# Fitting an antibody to ribonuclease VapC

This site on ribonuclease VapC, from Alphaproteobacteria, mixes hydrophobic side chains with charged groups and exposed backbone. A binder has to cover the greasy patches while finding partners for the polar atoms it takes away from water.

Target sequence: MGSPALSLRLAGPALFDSNILIDFLSRRQEAEELILHAPGRLISVITTIEILAGTPEAAWPRARQVLSAFEELPLDDAVRDEAARIRRATRLKLPDAIILATARIHRLPLVTRNIRDFPEGSDGVILPYTLT

Starting antibody Fv: VH: QVQLVQSGAEVKKPGASVKVSCKASGYTFTHRKIHWVRQAPGQGLEWMGEINSSSGVTNYNEKFNTRVTMTRDTSTSTVYMELSSLRSEDTAVYYCVLPPLLVSPDKADYWGQGTTVTVSS VL: DIQLTQSPSFLSASVGDRVTITCSASTSISYIEWYQQKPGKAPKLLIYTTNNLQSGVPSRFSGSGSGTEFTLTISSLQPEDFATYYCHQKGLFTSTFGQGTKLEIK

Backbone model:
Amino acid sequence: MGSPALSLRLAGPALFDSNILIDFLSRRQEAEELILHAPGRLISVITTIEILAGTPEAAWPRARQVLSAFEELPLDDAVRDEAARIRRATRLKLPDAIILATARIHRLPLVTRNIRDFPEGSDGVILPYTLT
Amino acid sequence: QVQLVQSGAEVKKPGASVKVSCKASGYTFTHRKIHWVRQAPGQGLEWMGEINSSSGVTNYNEKFNTRVTMTRDTSTSTVYMELSSLRSEDTAVYYCVLPPLLVSPDKADYWGQGTTVTVSS
Amino acid sequence: DIQLTQSPSFLSASVGDRVTITCSASTSISYIEWYQQKPGKAPKLLIYTTNNLQSGVPSRFSGSGSGTEFTLTISSLQPEDFATYYCHQKGLFTSTFGQGTKLEIK
Repeated sequence: MGSPALSLRLAGPALFDSNILIDFLSRRQEAEELILHAPGRLISVITTIEILAGTPEAAWPRARQVLSAFEELPLDDAVRDEAARIRRATRLKLPDAIILATARIHRLPLVTRNIRDFPEGSDGVILPYTLT
Repeated sequence: QVQLVQSGAEVKKPGASVKVSCKASGYTFTHRKIHWVRQAPGQGLEWMGEINSSSGVTNYNEKFNTRVTMTRDTSTSTVYMELSSLRSEDTAVYYCVLPPLLVSPDKADYWGQGTTVTVSS
Repeated sequence: DIQLTQSPSFLSASVGDRVTITCSASTSISYIEWYQQKPGKAPKLLIYTTNNLQSGVPSRFSGSGSGTEFTLTISSLQPEDFATYYCHQKGLFTSTFGQGTKLEIK
């Protein structure tokens, strides 16, 4: 009995949130299929920090190898200013505001399981699968 | 303007090693990966591996995994590919490649001029 | 771990012909790239993400396909299109080229 979420394919390049990379590092089939077939794989520098901080140093070689499969987008002036606007206008915590700003500045959809902070139906936010 | 300038042609004997350099300019070196691709005479393109210029993380084609080493020097914006235990089958043109970025306004790929390595007894 | 097989390996055609080159993947993939290589030159990217033309590439080139089957089409072959064409796939950690299709202009 396959899950409909196991067959999701992204239509184009996307910015991936940390929870998707954590799922991949935990060998979740849903994340493996999603990331393997992604047309373009991008992350914020914030995501790099979150992955390394949440990974034991003994596992950093594999975490860095996985991170290297993604194009990392910097916290430049444009992202900084947009993150400030998002922070003023929402209740997002600063890391999430920077990640959303990165997606908006680069006109990328944001792929995340964090539906609580990024309501489904917001333009540019994709909930790719749910974990059972 | 992006340039990848490779070291000159090499003639080697079987069992020796070769180290090819690729000097990059015209972009932020530490934000990109460099790939190495070779082509034997009359043959197709063969991907050898890649190096992340920032972290130094490498991924190699398993065919070469025990014989290839890729390194970089961020102070000179240079990557190196070293192939050891050379065989006549390693005679090829070796290219360094800067693949395009997904969100760059310039989505071009850039190839070095190629380095001919000849392995003969 | 993905293998790409091009068909045909060799093709002879006349100026003005419509030419189609096929790339078959050993497993389902989302996108491929197409490269052109002229004799004595480094390859150059023609098509990225299956069907997007690189800047400066003539509109007679097109790409299509999905899953395991992808095609490169030249709608009206020109003398400068004499070259070898390679499909290419980027995996998470590795890349793979097809074996190439040598296109000769009659």

All structures and outcomes here are computed predictions, untested by experiment. Numbering is sequential along each chain rather than by an antibody scheme. Binder residues are marked VH or VL, and unmarked residues are the target's. The parent sequence is always the best design so far.

## VL K90->Q

VL K90, in CDR-L3, makes no lasting contact with the target. Would you expect glutamine here to destabilise the complex?

Yes, the complex is predicted to be much less stable, and the mutation is dropped. No reliable pose emerges, so the contacts cannot explain the loss.

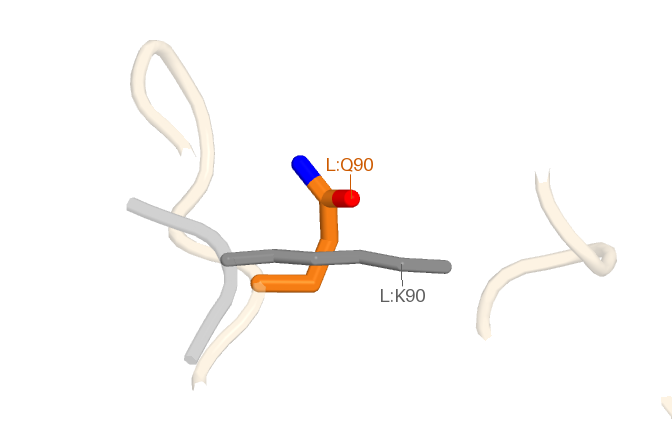
VL K90->Q is overlaid on the parent's pose, old side chain gray and new orange, with no target residue (blue in other close-ups) near enough to draw. Dashes in these pictures mark polar contacts in a single prediction; the text goes by what most predictions agree on, which may be fewer bonds.

## VH L102->A

VH L102, in CDR-H3, rests against G40 and L42, and its backbone hydrogen-bonds to E71. Is the alanine design worse at binding than the parent sequence?

No, it is predicted to bind better, and it becomes the parent. Alanine keeps the backbone bond and now touches P13. The position probably has little room, so a methyl group fits more comfortably than leucine.

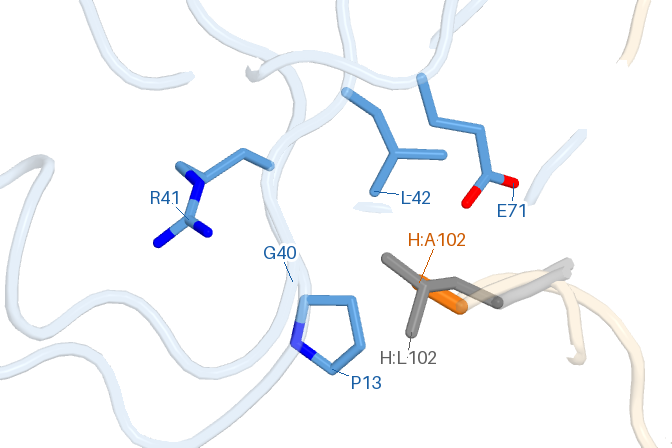
VH L102->A is shown with target P13, G40, L42 and E71.

## VL Y31->F/N52->K

VL Y31, in CDR-L1, lies against P39 and hydrogen-bonds to the H37 backbone. VL N52, in CDR-L2, has no regular partner. Would this design bind better or worse than the parent sequence?

Better, by prediction, and both mutations carry forward. Phenylalanine covers A38 and P39, lysine grazes A11, and VH A102 gains contact with L42. A plain ring may suit this nonpolar loop, although neither mutation is tested alone.

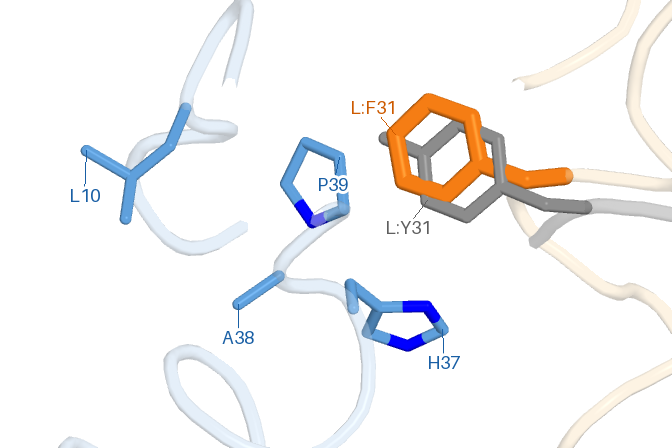
VL Y31->F is shown with target L10, H37, A38 and P39.

## VH K33->R / VL F31->W

VH K33, in CDR-H1, hydrogen-bonds to the S68 backbone, while VL F31 covers A38 and P39. Before arginine and tryptophan go on the order sheet, do they hurt binding?

Yes, predicted binding suffers, and the parent stays. Arginine keeps the bond and tryptophan adds contact with H37, but VL F93 loses A69. The larger side chains may shift neighbouring loops.

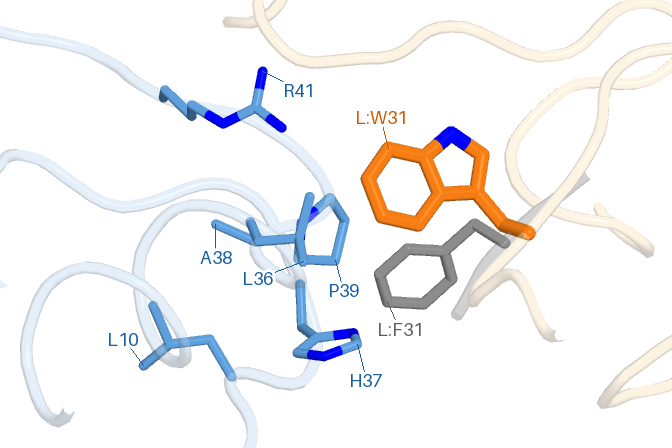
VL F31->W is shown with target H37, A38, P39 and R41.

## VH K33->W/V57->A / VL L92->Y

VH K33 bonds to the S68 backbone, and VH V57, in CDR-H2, skims R64, Q65 and S68. VL L92, in CDR-L3, nestles among F24, I35, L36, R41 and A69. Is this design a poorer binder than the parent sequence?

Yes, it is predicted to be far poorer and is discarded. It has no dependable pose. Tyrosine may fit badly in leucine's largely hydrophobic pocket, but any of the mutations could contribute.

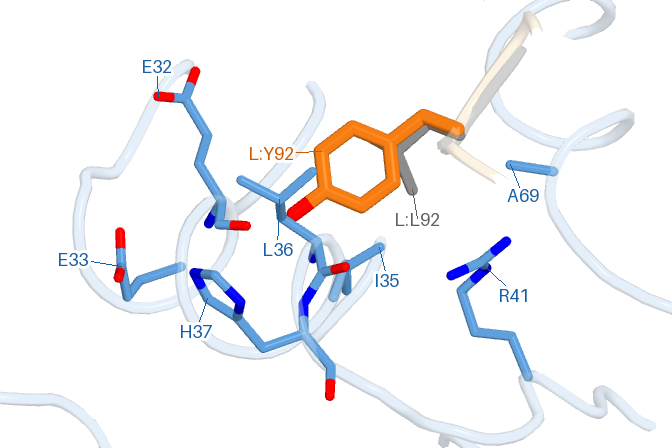
VL L92->Y is overlaid on the parent's pose near target I35, L36, R41 and A69.

## VH L101->Y

VH L101, in CDR-H3, leans on E71. After mutation to tyrosine, how well does the antibody bind?

It is predicted to bind less well, so leucine stays. Tyrosine still touches E71, but VH A102 and VH V103 both lose their backbone hydrogen bonds to that residue. The ring probably displaces the loop.

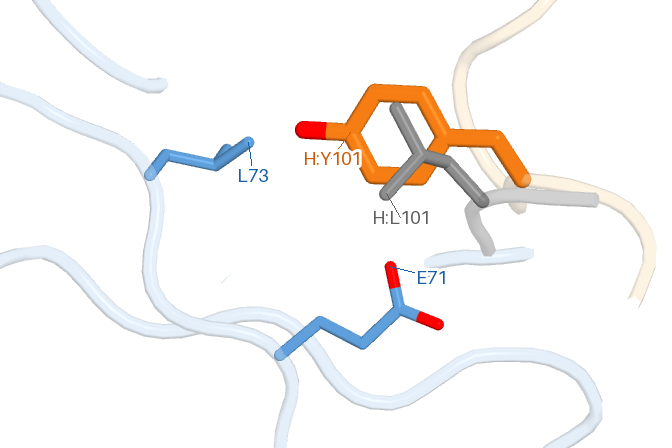
VH L101->Y is shown with target E71 and L73.

## VH K33->W/L101->G

VH K33 bonds to the S68 backbone, and VH L101 contacts E71. Would you expect tryptophan and glycine to destabilise the complex?

No, predicted stability stays about the same, and the parent is kept. The antibody sits differently, however. VH W33 meets R41 and bonds backbone to backbone with P39, while VH G101 brushes R9, L10 and P39. The tie therefore says little about what the original pose tolerates.

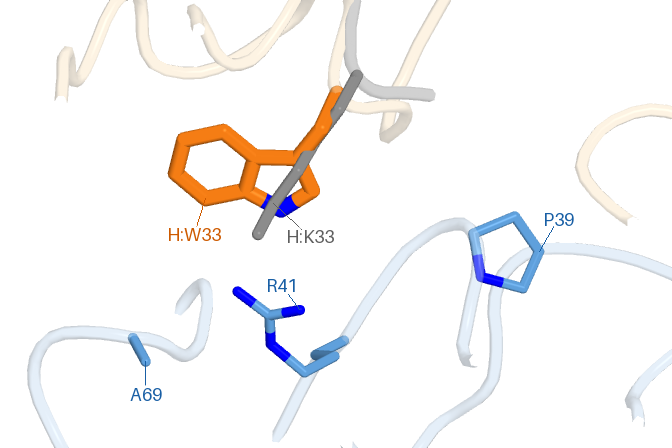
VH K33->W is shown near target P39, R41 and A69, with the parent overlaid on the new pose.

## VH L101->I

Isoleucine is an isomer of the leucine at VH 101, which rests on E71. Is this design worse at binding than the parent sequence?

Yes, it is predicted to be far worse and is dropped. Isoleucine hardly reaches E71, both neighbouring backbone bonds to E71 disappear, and VH A102 leaves L42. Branching next to the backbone may distort the loop even though the side chain's size is unchanged.

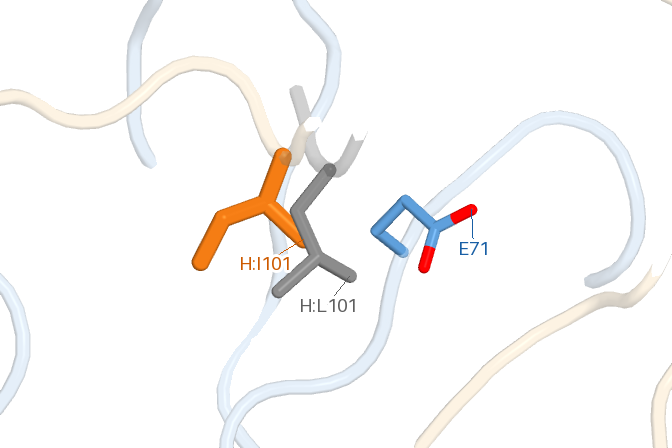
VH L101->I is shown with target E71.

## VH K33->T/A102->R / VL T49->F

VH K33 bonds to the S68 backbone, VH A102 touches L42 and bonds to E71, and VL T49, in CDR-L2, grazes P39. Would this design bind better or worse than the parent sequence?

Much worse, by prediction, so nothing carries forward. Threonine loses the S68 bond, arginine meets G40 while keeping the E71 bond, and phenylalanine covers P13 and P39. The lost bond or crowding at VH 102 may outweigh the added aromatic contact.

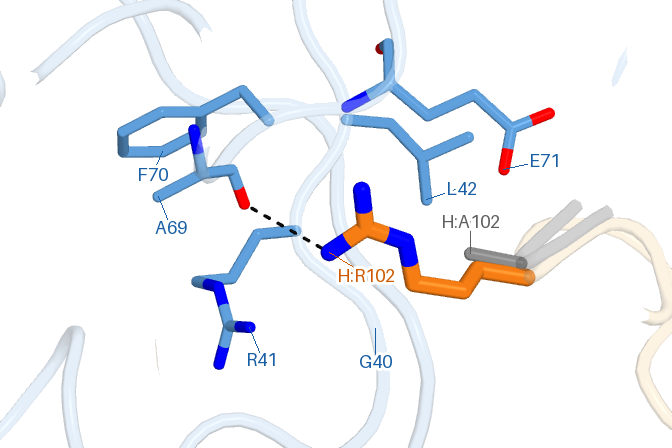
VH A102->R is shown with target G40, R41, L42 and E71.

## VH V57->T / VL F31->G/K52->F

VH V57 skims R64, Q65 and S68, VL F31 covers A38 and P39, and VL K52 grazes A11. Before ordering this design, should you expect binding to suffer?

Yes, predicted binding falls sharply, and the parent stays. Threonine skims the same residues as valine, but neither new VL residue holds a contact, and VL S30 loses its hydrogen bond to H37. Removing the ring from P39 is a plausible cause, though not an isolated one.

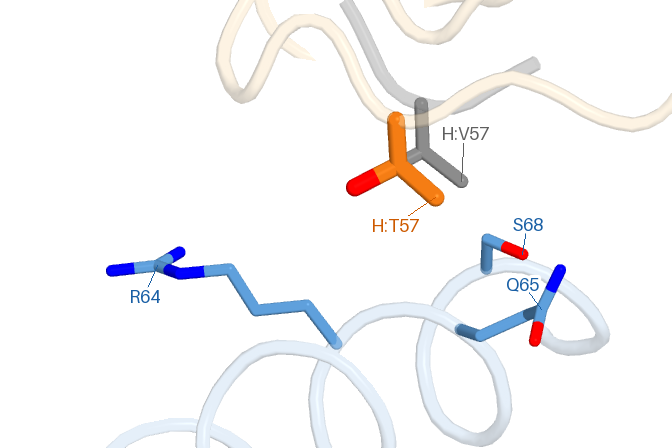
VH V57->T is shown with target R64, Q65 and S68.

## VH T58->V/L101->R / VL F93->Y

VH T58, in CDR-H2, brushes Q65, and VH L101 leans on E71. VL F93, in CDR-L3, lies along Q65, V66 and A69. Is this design a poorer binder than the parent sequence?

No, it is a better binder by prediction and becomes the parent. Arginine forms a salt bridge with E71, tyrosine hydrogen-bonds to the V66 backbone while covering V66 and A69, and valine's backbone bonds to Q65. VH V103 loses its E71 bond, but VH A102 keeps its own. The new polar pairings probably help, though their shares cannot be separated.

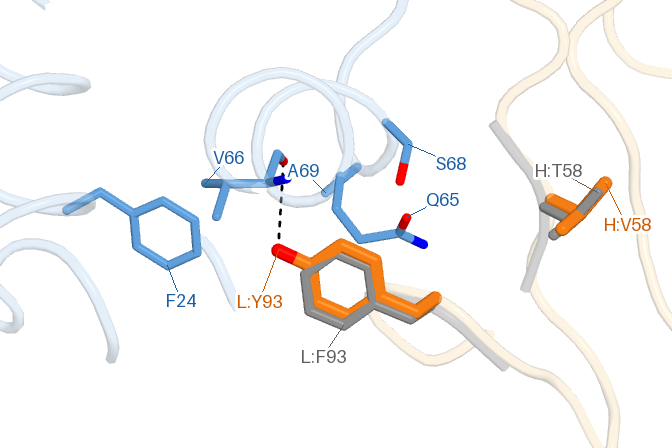
VL F93->Y and VH T58->V are shown with target Q65, V66, S68 and A69.

## VH V57->G/A102->Y / VL F31->L

VH V57 now rests on R64 and Q65, VH A102 touches L42 and bonds to E71, and VL F31 covers P39. After these mutations, how well does the antibody bind?

It is expected to bind far less well, so the parent stays. Leucine still reaches P39, but glycine loses contact with the helix, and tyrosine meets P13 and G40 without the E71 bond. Bulk at VH 102 and a loosened CDR-H2 may both contribute.

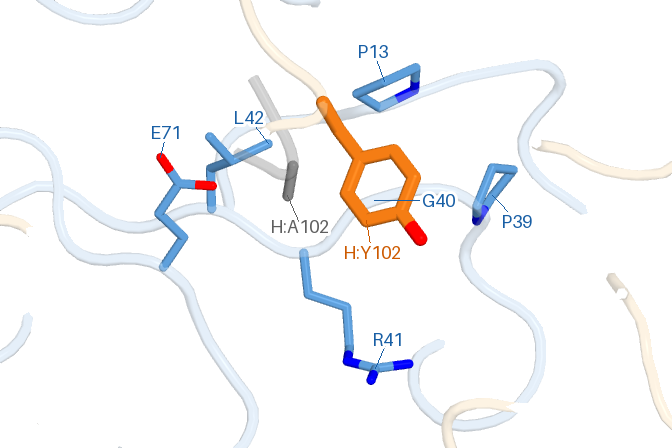
VH A102->Y is shown with target P13, G40, L42 and E71.

## VH H31->Y/R101->L/A102->E

VH H31, in CDR-H1, grazes E72. VH R101 pairs with E71, and VH A102 fits against L42 and bonds to E71. Would you expect these mutations to destabilise the complex?

Yes, the predicted destabilisation is large, and they are dropped. Tyrosine reaches P74, leucine touches E71 without a charge to offer, and glutamate loses the backbone bond. Although VH R32 takes up a salt bridge with E71, a new carboxylate near that acidic residue is probably unfavourable.

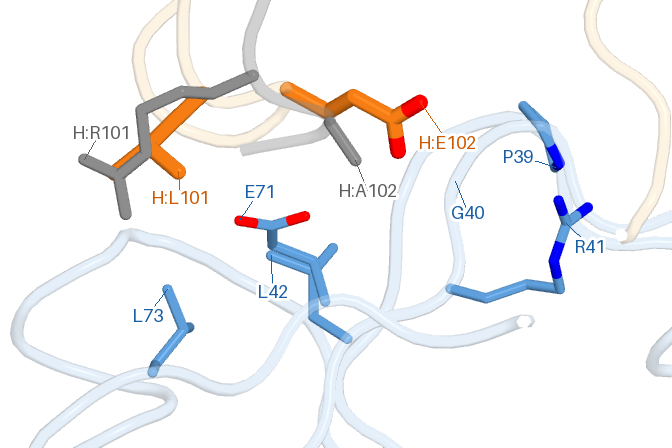
VH R101->L/A102->E is shown with target G40, L42, E71 and L73.

## VH R101->M/A102->H

VH R101 and VH A102 hold E71 through a salt bridge and a backbone bond, respectively. Is this design worse at binding than the parent sequence?

Yes, it is predicted to be worse, and the parent stays. Methionine only brushes L42 and L73, and histidine lies against P13. Both links to E71 are gone, and a new salt bridge from VH K33 to E71 apparently cannot compensate.

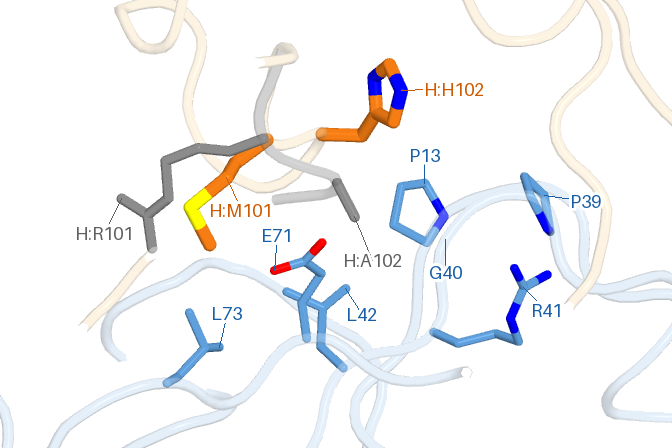
VH R101->M/A102->H is shown with target P13, L42, E71 and L73.

## What this target wants

The best design combines VH T58->V/L101->R/L102->A with VL Y31->F/N52->K/F93->Y. Its interface is modelled with confidence, and its predicted binding is far better than that of the starting antibody.

Final sequence: VH: QVQLVQSGAEVKKPGASVKVSCKASGYTFTHRKIHWVRQAPGQGLEWMGEINSSSGVVNYNEKFNTRVTMTRDTSTSTVYMELSSLRSEDTAVYYCVLPPRAVSPDKADYWGQGTTVTVSS VL: DIQLTQSPSFLSASVGDRVTITCSASTSISFIEWYQQKPGKAPKLLIYTTNKLQSGVPSRFSGSGSGTEFTLTISSLQPEDFATYYCHQKGLYTSTFGQGTKLEIK

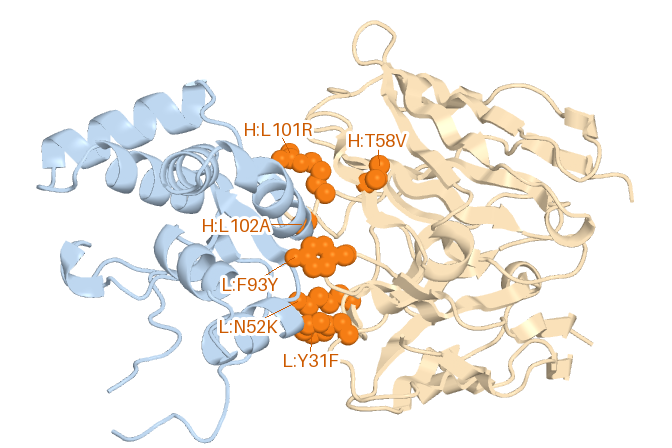
The final complex is shown with the target pale blue, the binder pale orange and the mutated side chains as orange spheres.

The predictions favour a CDR-H3 that grips E71, with arginine at VH 101 for the salt bridge and a small alanine at VH 102 alongside the backbone bond. Hydrophobic contact comes from VH V103 on L42, H106 and L108, from VL L92 among F24, I35 and L36, and from a phenyl ring at VL 31 over P39. Along the helix from Q65 to S68, the favoured design makes hydrogen bonds through VH K33, VH N59, VL Y93 and the VH V58 backbone.

The predictions disfavour tyrosine or isoleucine at VH 101 and glutamine at VL 90. With less certainty, because most such mutations come in groups, they also argue against bulky or acidic residues at VH 102, removing the ring at VL 31 and enlarging VL L92.